The binder covers a patch of a YigZ family protein from Mycoplasmatota where an exposed β-strand runs between helices bearing charged and aromatic side chains. A minibinder of 78 residues, it lays its own strand along that edge, with its N-terminal loop and its first and third helices resting on the surrounding surface. Every structure and binding outcome here is computed, and none has been measured.

Target sequence: MKLLEIKKSKFYPFLFNVSSKEEVKQIILKIKQEHKKAKHVVYAFIIEQNNTILSGFSDDNEPKGVAGRPLYNLLENKKIINKLIVIVRYFGGIELGKSNLLRAYLQAGKLLF

Starting binder: QNYQDSDFEEATIFPRPEAELVWLLRALQAQGRRAEAREIARQLIAAFEAMLAEGGMAPNVEAFTRYFIDEFRRIARQ

Predicted structure:
């Protein structure tokens, strides 16, 4: 299991193959059930369906723009499709500022590649 | 799936040809090919504005589309 730790917060990145929004929803639900004590379960995905591109992301109650969008940009910039990135964060008791938090999520996502 | 899909906190849904132009734009930017990037950005602005004019987007999809247009406008002015 890959892990990034910064100021006692732990970030666990996961990468999944997905082909539909229903698969994405099922995976997120399962991860939240498996990680009930996690503070945040953030994600980003790009999938192709019937000659359209469906993309989505979520900060899961992190400050807006610090997690989901950077992870989406990572996928988009590399033209990665039919993948879902999920990052599970356990809060370590020490707050990160927005820029450090954004950097942490991006670093965690980059571990998958 | 269509422009109306709002199952996710933030989402984009658009035809593959427009997605390919976004990917081309990113490749041109990474290679420092600024004149070509400006031209692709102008094409993307036109395409995304046409999608907005068609209407029928969920608010989160519309917001993300406008975010792309703002970015493309900044690139086109470089």
């Amino acid at each position: 299991m890959k892990l990034l730790e910064i100021k006692k917060s732990k970030f666990y990145p996961f990468l999944f193959n997905v082909s539909s929004k229903e698969e994405v929803k099922q995976i997120i639900l399962k991860i939240k059930q498996e990680h009930k004590k996690a503070k945040h379960v953030v994600y980003a995905f790009i999938i192709e369906q019937n000659n359209t591109i469906l993309s989505g992301f979520s900060d899961d109650n992190e400050p807006k723009g610090v997690a989901g969008r950077p992870l989406y940009n990572l996928l988009e910039n590399k033209k990665i499709i039919n993948k879902l990135i999920v990052i599970v964060r356990y809060f370590g008791g020490i707050e990160l500022g927005k820029s450090n938090l954004l950097r942490a999520y991006l670093q965690a996502g980059k571990l998958l590649f | 799936q269509n422009y109306q899909d709002s199952d996710f906190e933030e989402a984009t849904i658009f035809p593959r040809p427009e997605a390919e132009l976004v990917w081309l734009l990113r490749a041109l930017q990474a290679q420092g090919r600024r004149a070509e990037a400006r031209e692709i950005a102008r094409q993307l602005i036109a395409a995304f504005e046409a999608m907005l004019a068609e209407g029928g987007m969920a608010p989160n999809v519309e917001a993300f589309t406008r975010y792309f247009i703002d970015e493309f406008r900044r690139i086109a002015r470089q």

Each variant is made from the current lead and compared with it, beginning with the starting binder. Substitutions always refer to the binder.

How would T12P change the interaction with the target?

Prediction: It would weaken it. T12, in the binder's strand, pairs backbone to backbone with target S55 and makes a further hydrogen bond to it. With proline, the binder cannot be placed reliably. Proline lacks an amide hydrogen and restricts the backbone, so it probably disrupts the strand pairing.

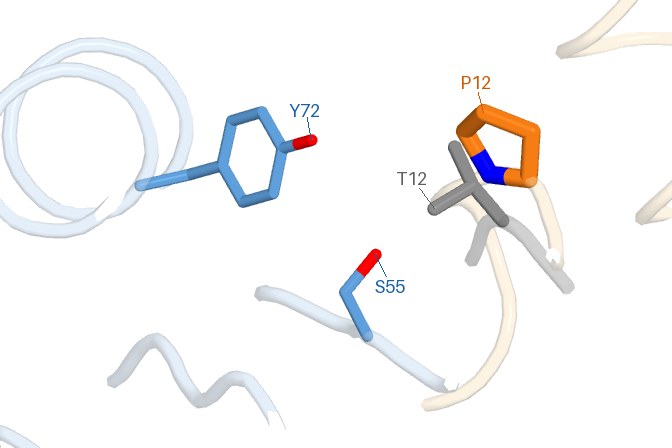
T12P beside target S55 and Y72, with the old side chain in gray, the new one in orange and target residues in blue. These views use one predicted model apiece and draw its polar contacts as dashes; the description keeps to bonds found in a majority of the models.

Is W23F a gain, a loss or neutral for binding?

Prediction: A loss. W23, on the binder's first helix, lies against target K79 and I81, and the variant has no dependable binding mode. Phenylalanine is still aromatic, but its smaller ring may cover too little of this patch.

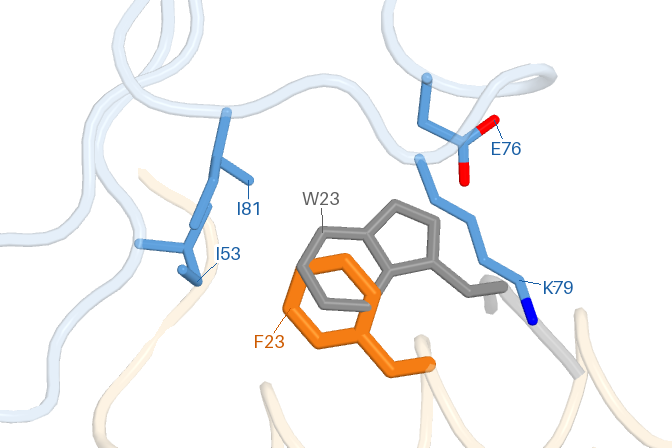
W23F with target I53, E76, K79 and I81.

Does D7S damage the interface?

Prediction: No, binding likely holds. This loop position trades a salt bridge with target K21 for a hydrogen bond to target K25. Binder D5 also loses its packing against target K21, binder E10 its salt bridge to target R69, and binder T12 its extra hydrogen bond to target S55. These contacts appear to have some slack, and the lead is unchanged.

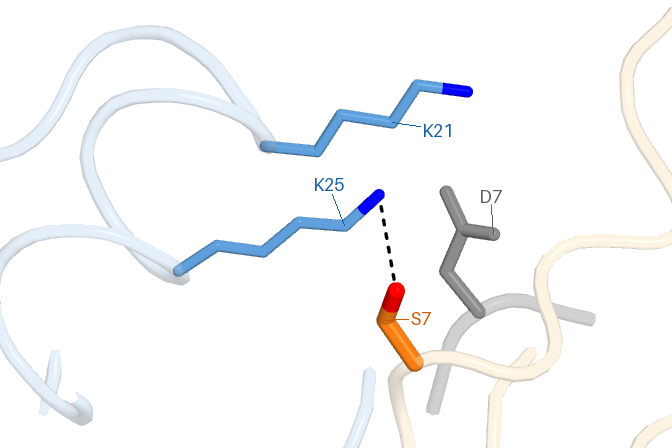
D7S with target K21 and K25.

Is A11T a cause for worry about binding?

Prediction: No, it seems to leave binding alone. A11, in the binder's strand, only grazes target S55 and G56, while threonine hydrogen-bonds to the S55 backbone. Binder R26 gains a hydrogen bond to target N77, and binder E10 loses its salt bridge to target R69. With no net benefit, alanine stays.

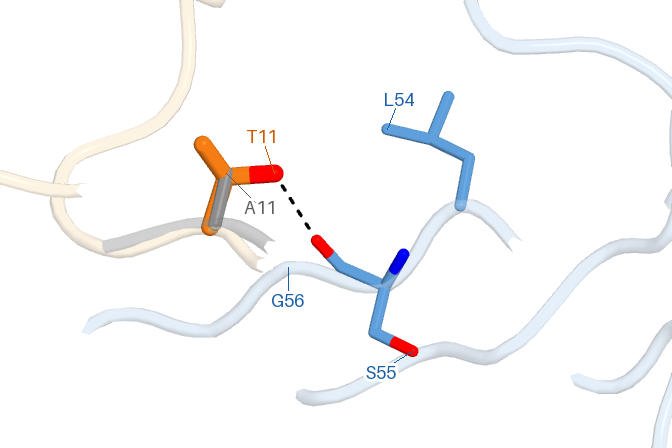
A11T with target L54, S55 and G56.

Is Q1N affinity-enhancing, affinity-reducing or neutral?

Prediction: Neutral. The binder's first residue just brushes target T52, and the shorter asparagine finds no lasting partner, as might be expected at a chain end. Binder D5 stops packing against target K21 and binder E10 loses its bridge to target R69, at no evident cost. The lead keeps glutamine.

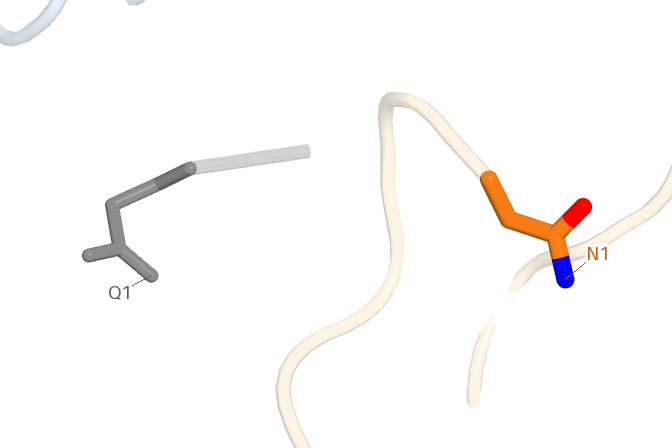
Q1N, with the old binder laid onto the new pose and no target residue near enough to draw.

What would R16I do to the interaction?

Prediction: It would weaken it. R16, on the binder's first helix, lies against target E48 and N51, forming a salt bridge with the former and a backbone hydrogen bond with the latter. Isoleucine leaves the binder's placement uncertain, plausibly because a short, branched, neutral side chain supplies neither the reach nor the charge.

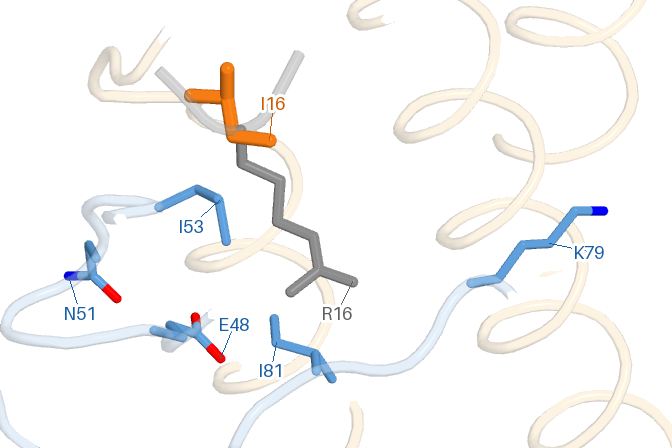
R16I with target E48, N51, I53, K79 and I81.

Should R16Y be labelled a gain, a loss or neutral?

Prediction: A loss. No convincing complex emerges here either. Tyrosine is large and can hydrogen-bond, but it cannot replace the salt bridge to target E48. Together, the two substitutions suggest that bulk is no substitute for arginine's flexible, positively charged side chain.

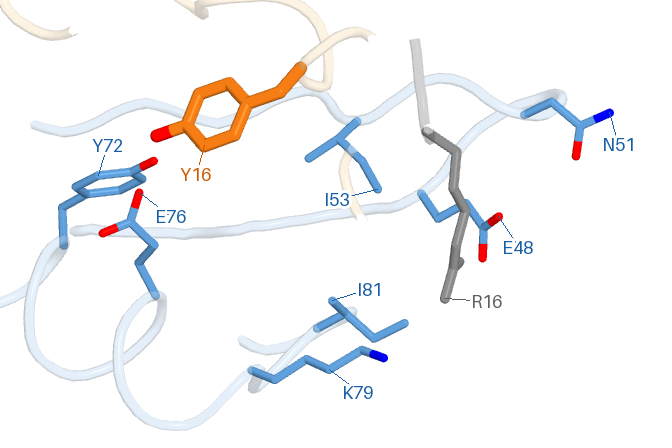
R16Y laid onto the earlier design's pose, with target E48, N51, I53, Y72, E76, K79 and I81.

Can you tell whether W23E harms the interface?

Prediction: Yes, binding likely suffers. The ring that rests on target K79 and I81 is gone, and the binder has no well-defined position. Glutamate could in principle pair with that lysine, but it offers little nonpolar surface and may be repelled by target E76. As with W23F, the large ring seems to be missed.

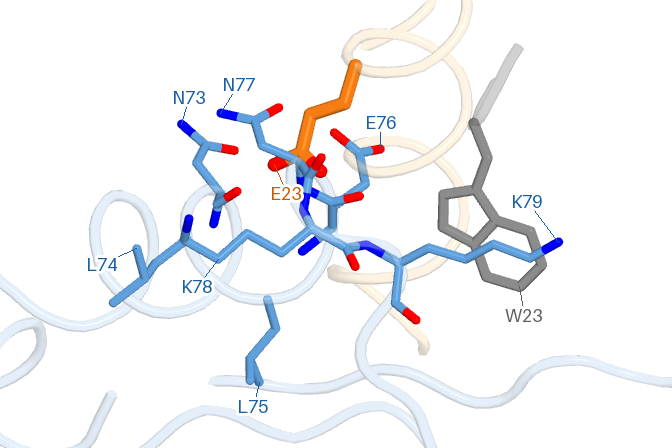
W23E laid onto the earlier design's pose, with target residues N73 through K79.

Should I be concerned about binding with A19W?

Prediction: Yes, binding is expected to worsen. A19, on the binder's first helix, sets its methyl group against target I53. The tryptophan variant cannot be positioned with confidence, most likely because so large a ring has no room where the helix approaches the target strand.

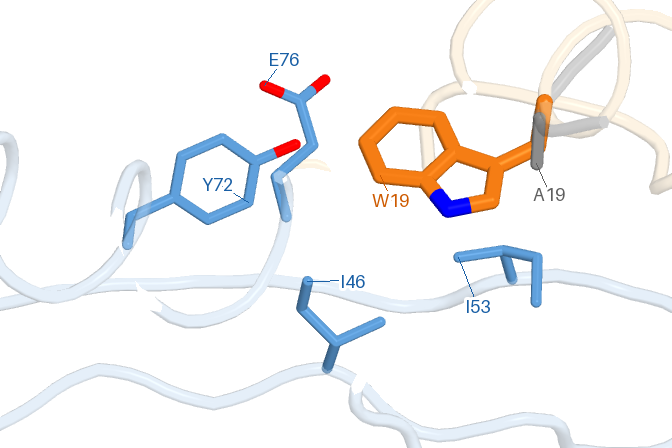
A19W with target I46, I53, Y72 and E76.

Does T12K class as affinity-enhancing, affinity-reducing or neutral?

Prediction: Affinity-reducing. Threonine's hydrogen bonds to target S55 give way to an uncertain arrangement of the whole binder. Unlike proline, lysine can still pair through its backbone, so the side chain seems to matter too. Threonine is compact, carries a hydroxyl and favors strands.

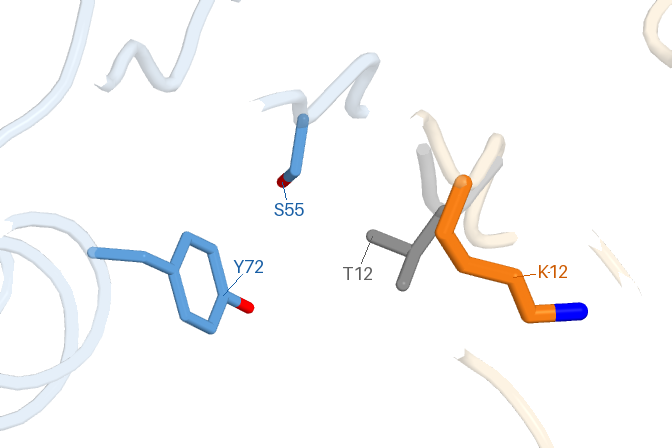
T12K with target S55 and Y72.

How would F14L affect the interaction?

Prediction: It would strengthen it greatly. Both residues make the same backbone hydrogen bond from the binder's strand to target I53. Elsewhere, binder R26 now packs against target N77 and hydrogen-bonds to it, while binder D5 loses its packing with target K21 and binder E10 its bridge to target R69. These shifts do not readily explain so large a change. The F14L variant becomes the current lead.

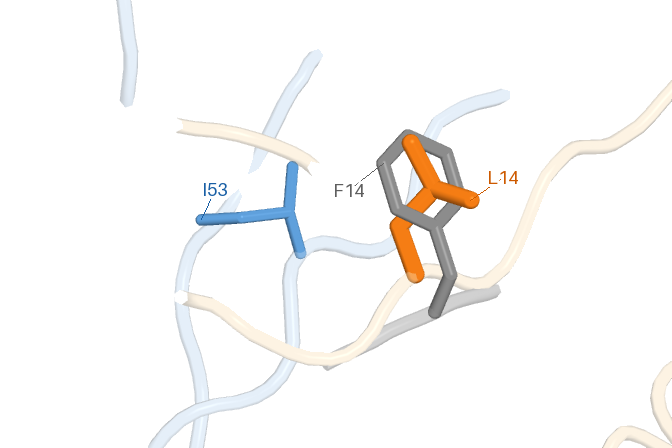
F14L with target I53.

Does E20I count as a gain, a loss or neutral?

Prediction: A large loss. E20, on the binder's first helix, forms a salt bridge with target K79, whereas isoleucine makes no consistent contact. Packing also disappears between binder W23 and target E76, and between binder R26 and target N77. Although binder R16 is no longer near the like charge of target K79, the helix seems less well seated without the bridge.

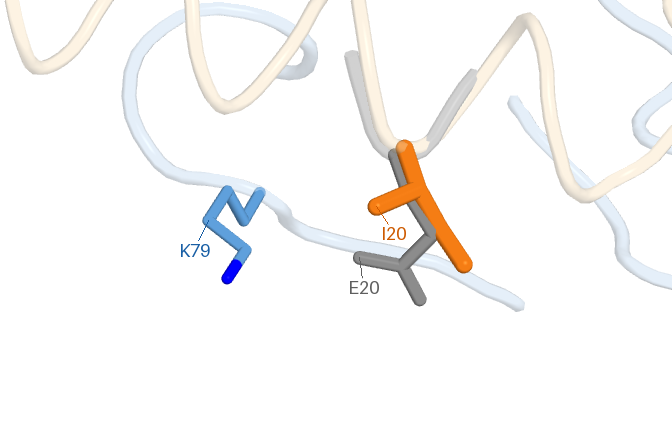
E20I with target K79.

Would F68K damage the interface?

Prediction: No, it likely benefits binding. F68, on the binder's third helix, leans on target Y72, and lysine instead forms a salt bridge with target E76. Binder E10 loses its bridge to target K64 and binder R26 its hydrogen bond to target N77, but the new charge pair apparently outweighs this. F68K joins F14L in the current lead.

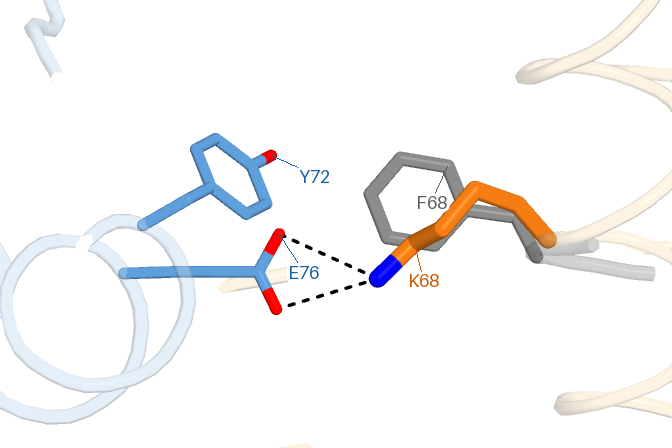
F68K with target Y72 and E76.

Is there reason to worry about A19G?

Prediction: No, binding seems about the same. Without the methyl group, packing against target I53 fades to a glancing touch. Set beside A19W, this suggests that being small matters more here than the contact itself. The lead retains alanine.

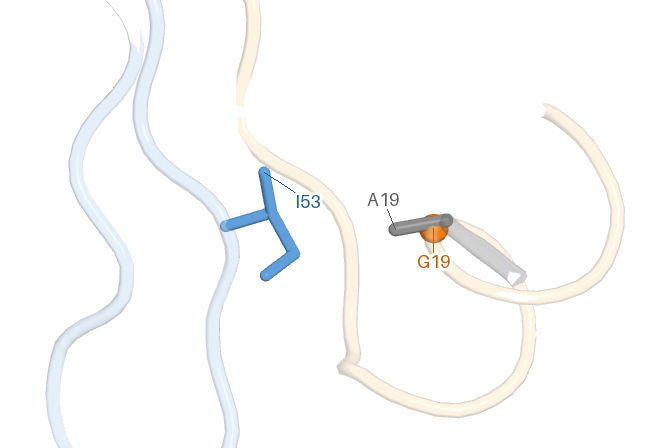
A19G with target I53.

Would you classify E20K as affinity-enhancing, affinity-reducing or neutral?

Prediction: Affinity-reducing. Reversing the charge removes the salt bridge to target K79, and the new lysine has no stable partner. Binder I13 gains packing with target T52, and binder R26 and Y67 gain hydrogen bonds to target N77 and N73 respectively, without making up the difference. Both E20 substitutions point to the value of an acid here.

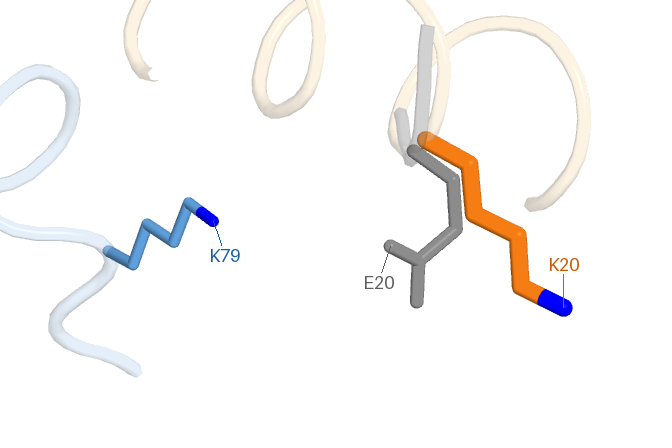
E20K with target K79.

How would E10H alter the interaction?

Prediction: It would strengthen it. In the current lead, this strand position pairs with the backbone of target F57 and packs against that residue, and histidine does the same. The contacts therefore leave the gain unexplained, though glutamate no longer has its salt bridges to target K64 and R69 to lose. E10H is carried forward.

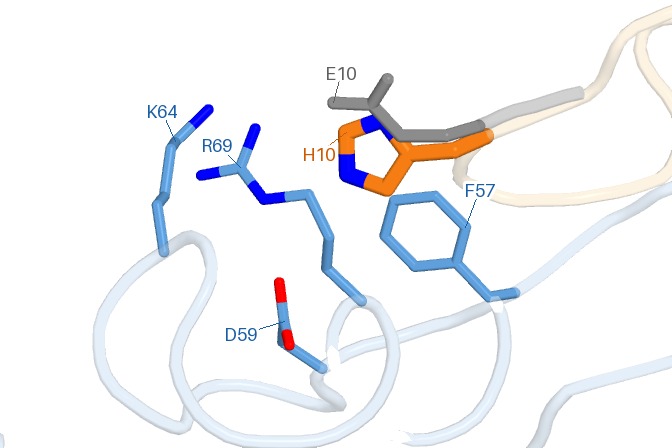
E10H with target F57, D59, K64 and R69.

Which label fits F64E: gain, loss or neutral?

Prediction: Gain. F64, on the binder's third helix, contacts target F57 and Y72. Glutamate keeps the first contact, gives up the second and adds a salt bridge to target R69. Binder K68 now packs against target Y72 and hydrogen-bonds to it, and binder T12 regains its extra hydrogen bond to target S55. Matching charges seem to suit this patch better than aromatic packing alone. F64E enters the current lead.

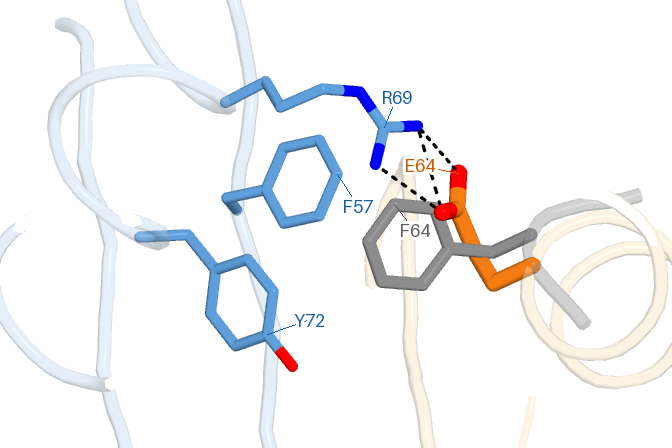
F64E with target F57, R69 and Y72.

Does D7E harm the interface?

Prediction: No, binding likely holds. In the current lead, D7 forms salt bridges with target K21 and K25 and lies against the latter. Glutamate keeps the K25 contacts, drops the K21 bridge and adds a hydrogen bond from its backbone to target Y43. The loop again appears adaptable, and aspartate stays.

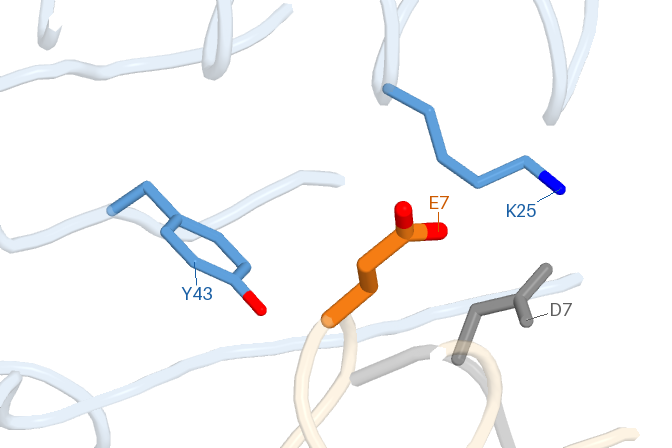
D7E with target K25 and Y43, the old binder laid onto the new pose.

Should I worry about what L14F does to binding?

Prediction: No, it seems to make little difference. The backbone hydrogen bond to target I53 persists with phenylalanine restored. Leucine's large earlier advantage thus appears to depend on the rest of the binder, which now carries F68K, E10H and F64E, though the contacts do not show why. The lead keeps leucine.

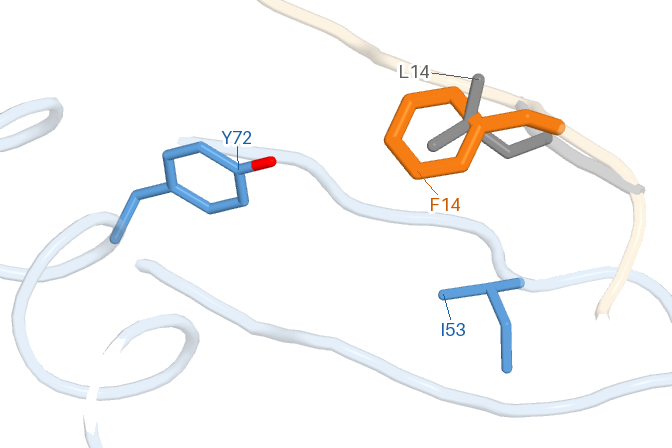
L14F with target I53 and Y72.

The best design overall combines E10H, F14L, F64E and F68K. Its interface is modelled with confidence, and it is predicted to bind far better than the starting binder.

Final binder: QNYQDSDFEHATILPRPEAELVWLLRALQAQGRRAEAREIARQLIAAFEAMLAEGGMAPNVEAETRYKIDEFRRIARQ

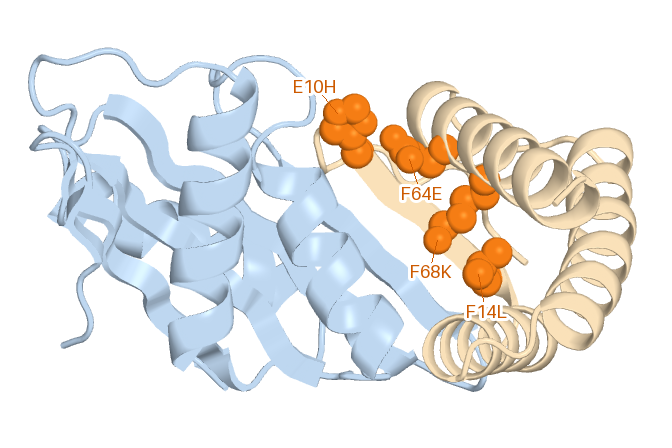
The whole final complex, with the target in pale blue, the binder in pale orange and side chains that differ from the start as orange spheres.

Against this target, the predictions favor a binder strand whose positions 10, 12 and 14 pair with the backbone of target F57, S55 and I53. Histidine is preferred to glutamate at 10, and threonine to proline or lysine at 12. Leucine at 14 matches or far exceeds phenylalanine, depending on the surrounding sequence.

On the first helix, they favor arginine at 16 for target E48, a small residue at 19 beside target I53, glutamate at 20 for target K79, and tryptophan at 23 over target K79 and I81. On the third, glutamate at 64 and lysine at 68 outdo phenylalanine, pairing with target R69 and E76. Binder positions 1, 7 and 11 tolerate the modest changes tried. Binder F8 nestles among target K21, V24, K25, Y43 and F45, but no variant tests its importance.

The changes to avoid, according to these predictions, are proline or lysine at binder position 12, an uncharged replacement at 16, bulk at 19, loss of the acid at 20, and a smaller side chain at 23.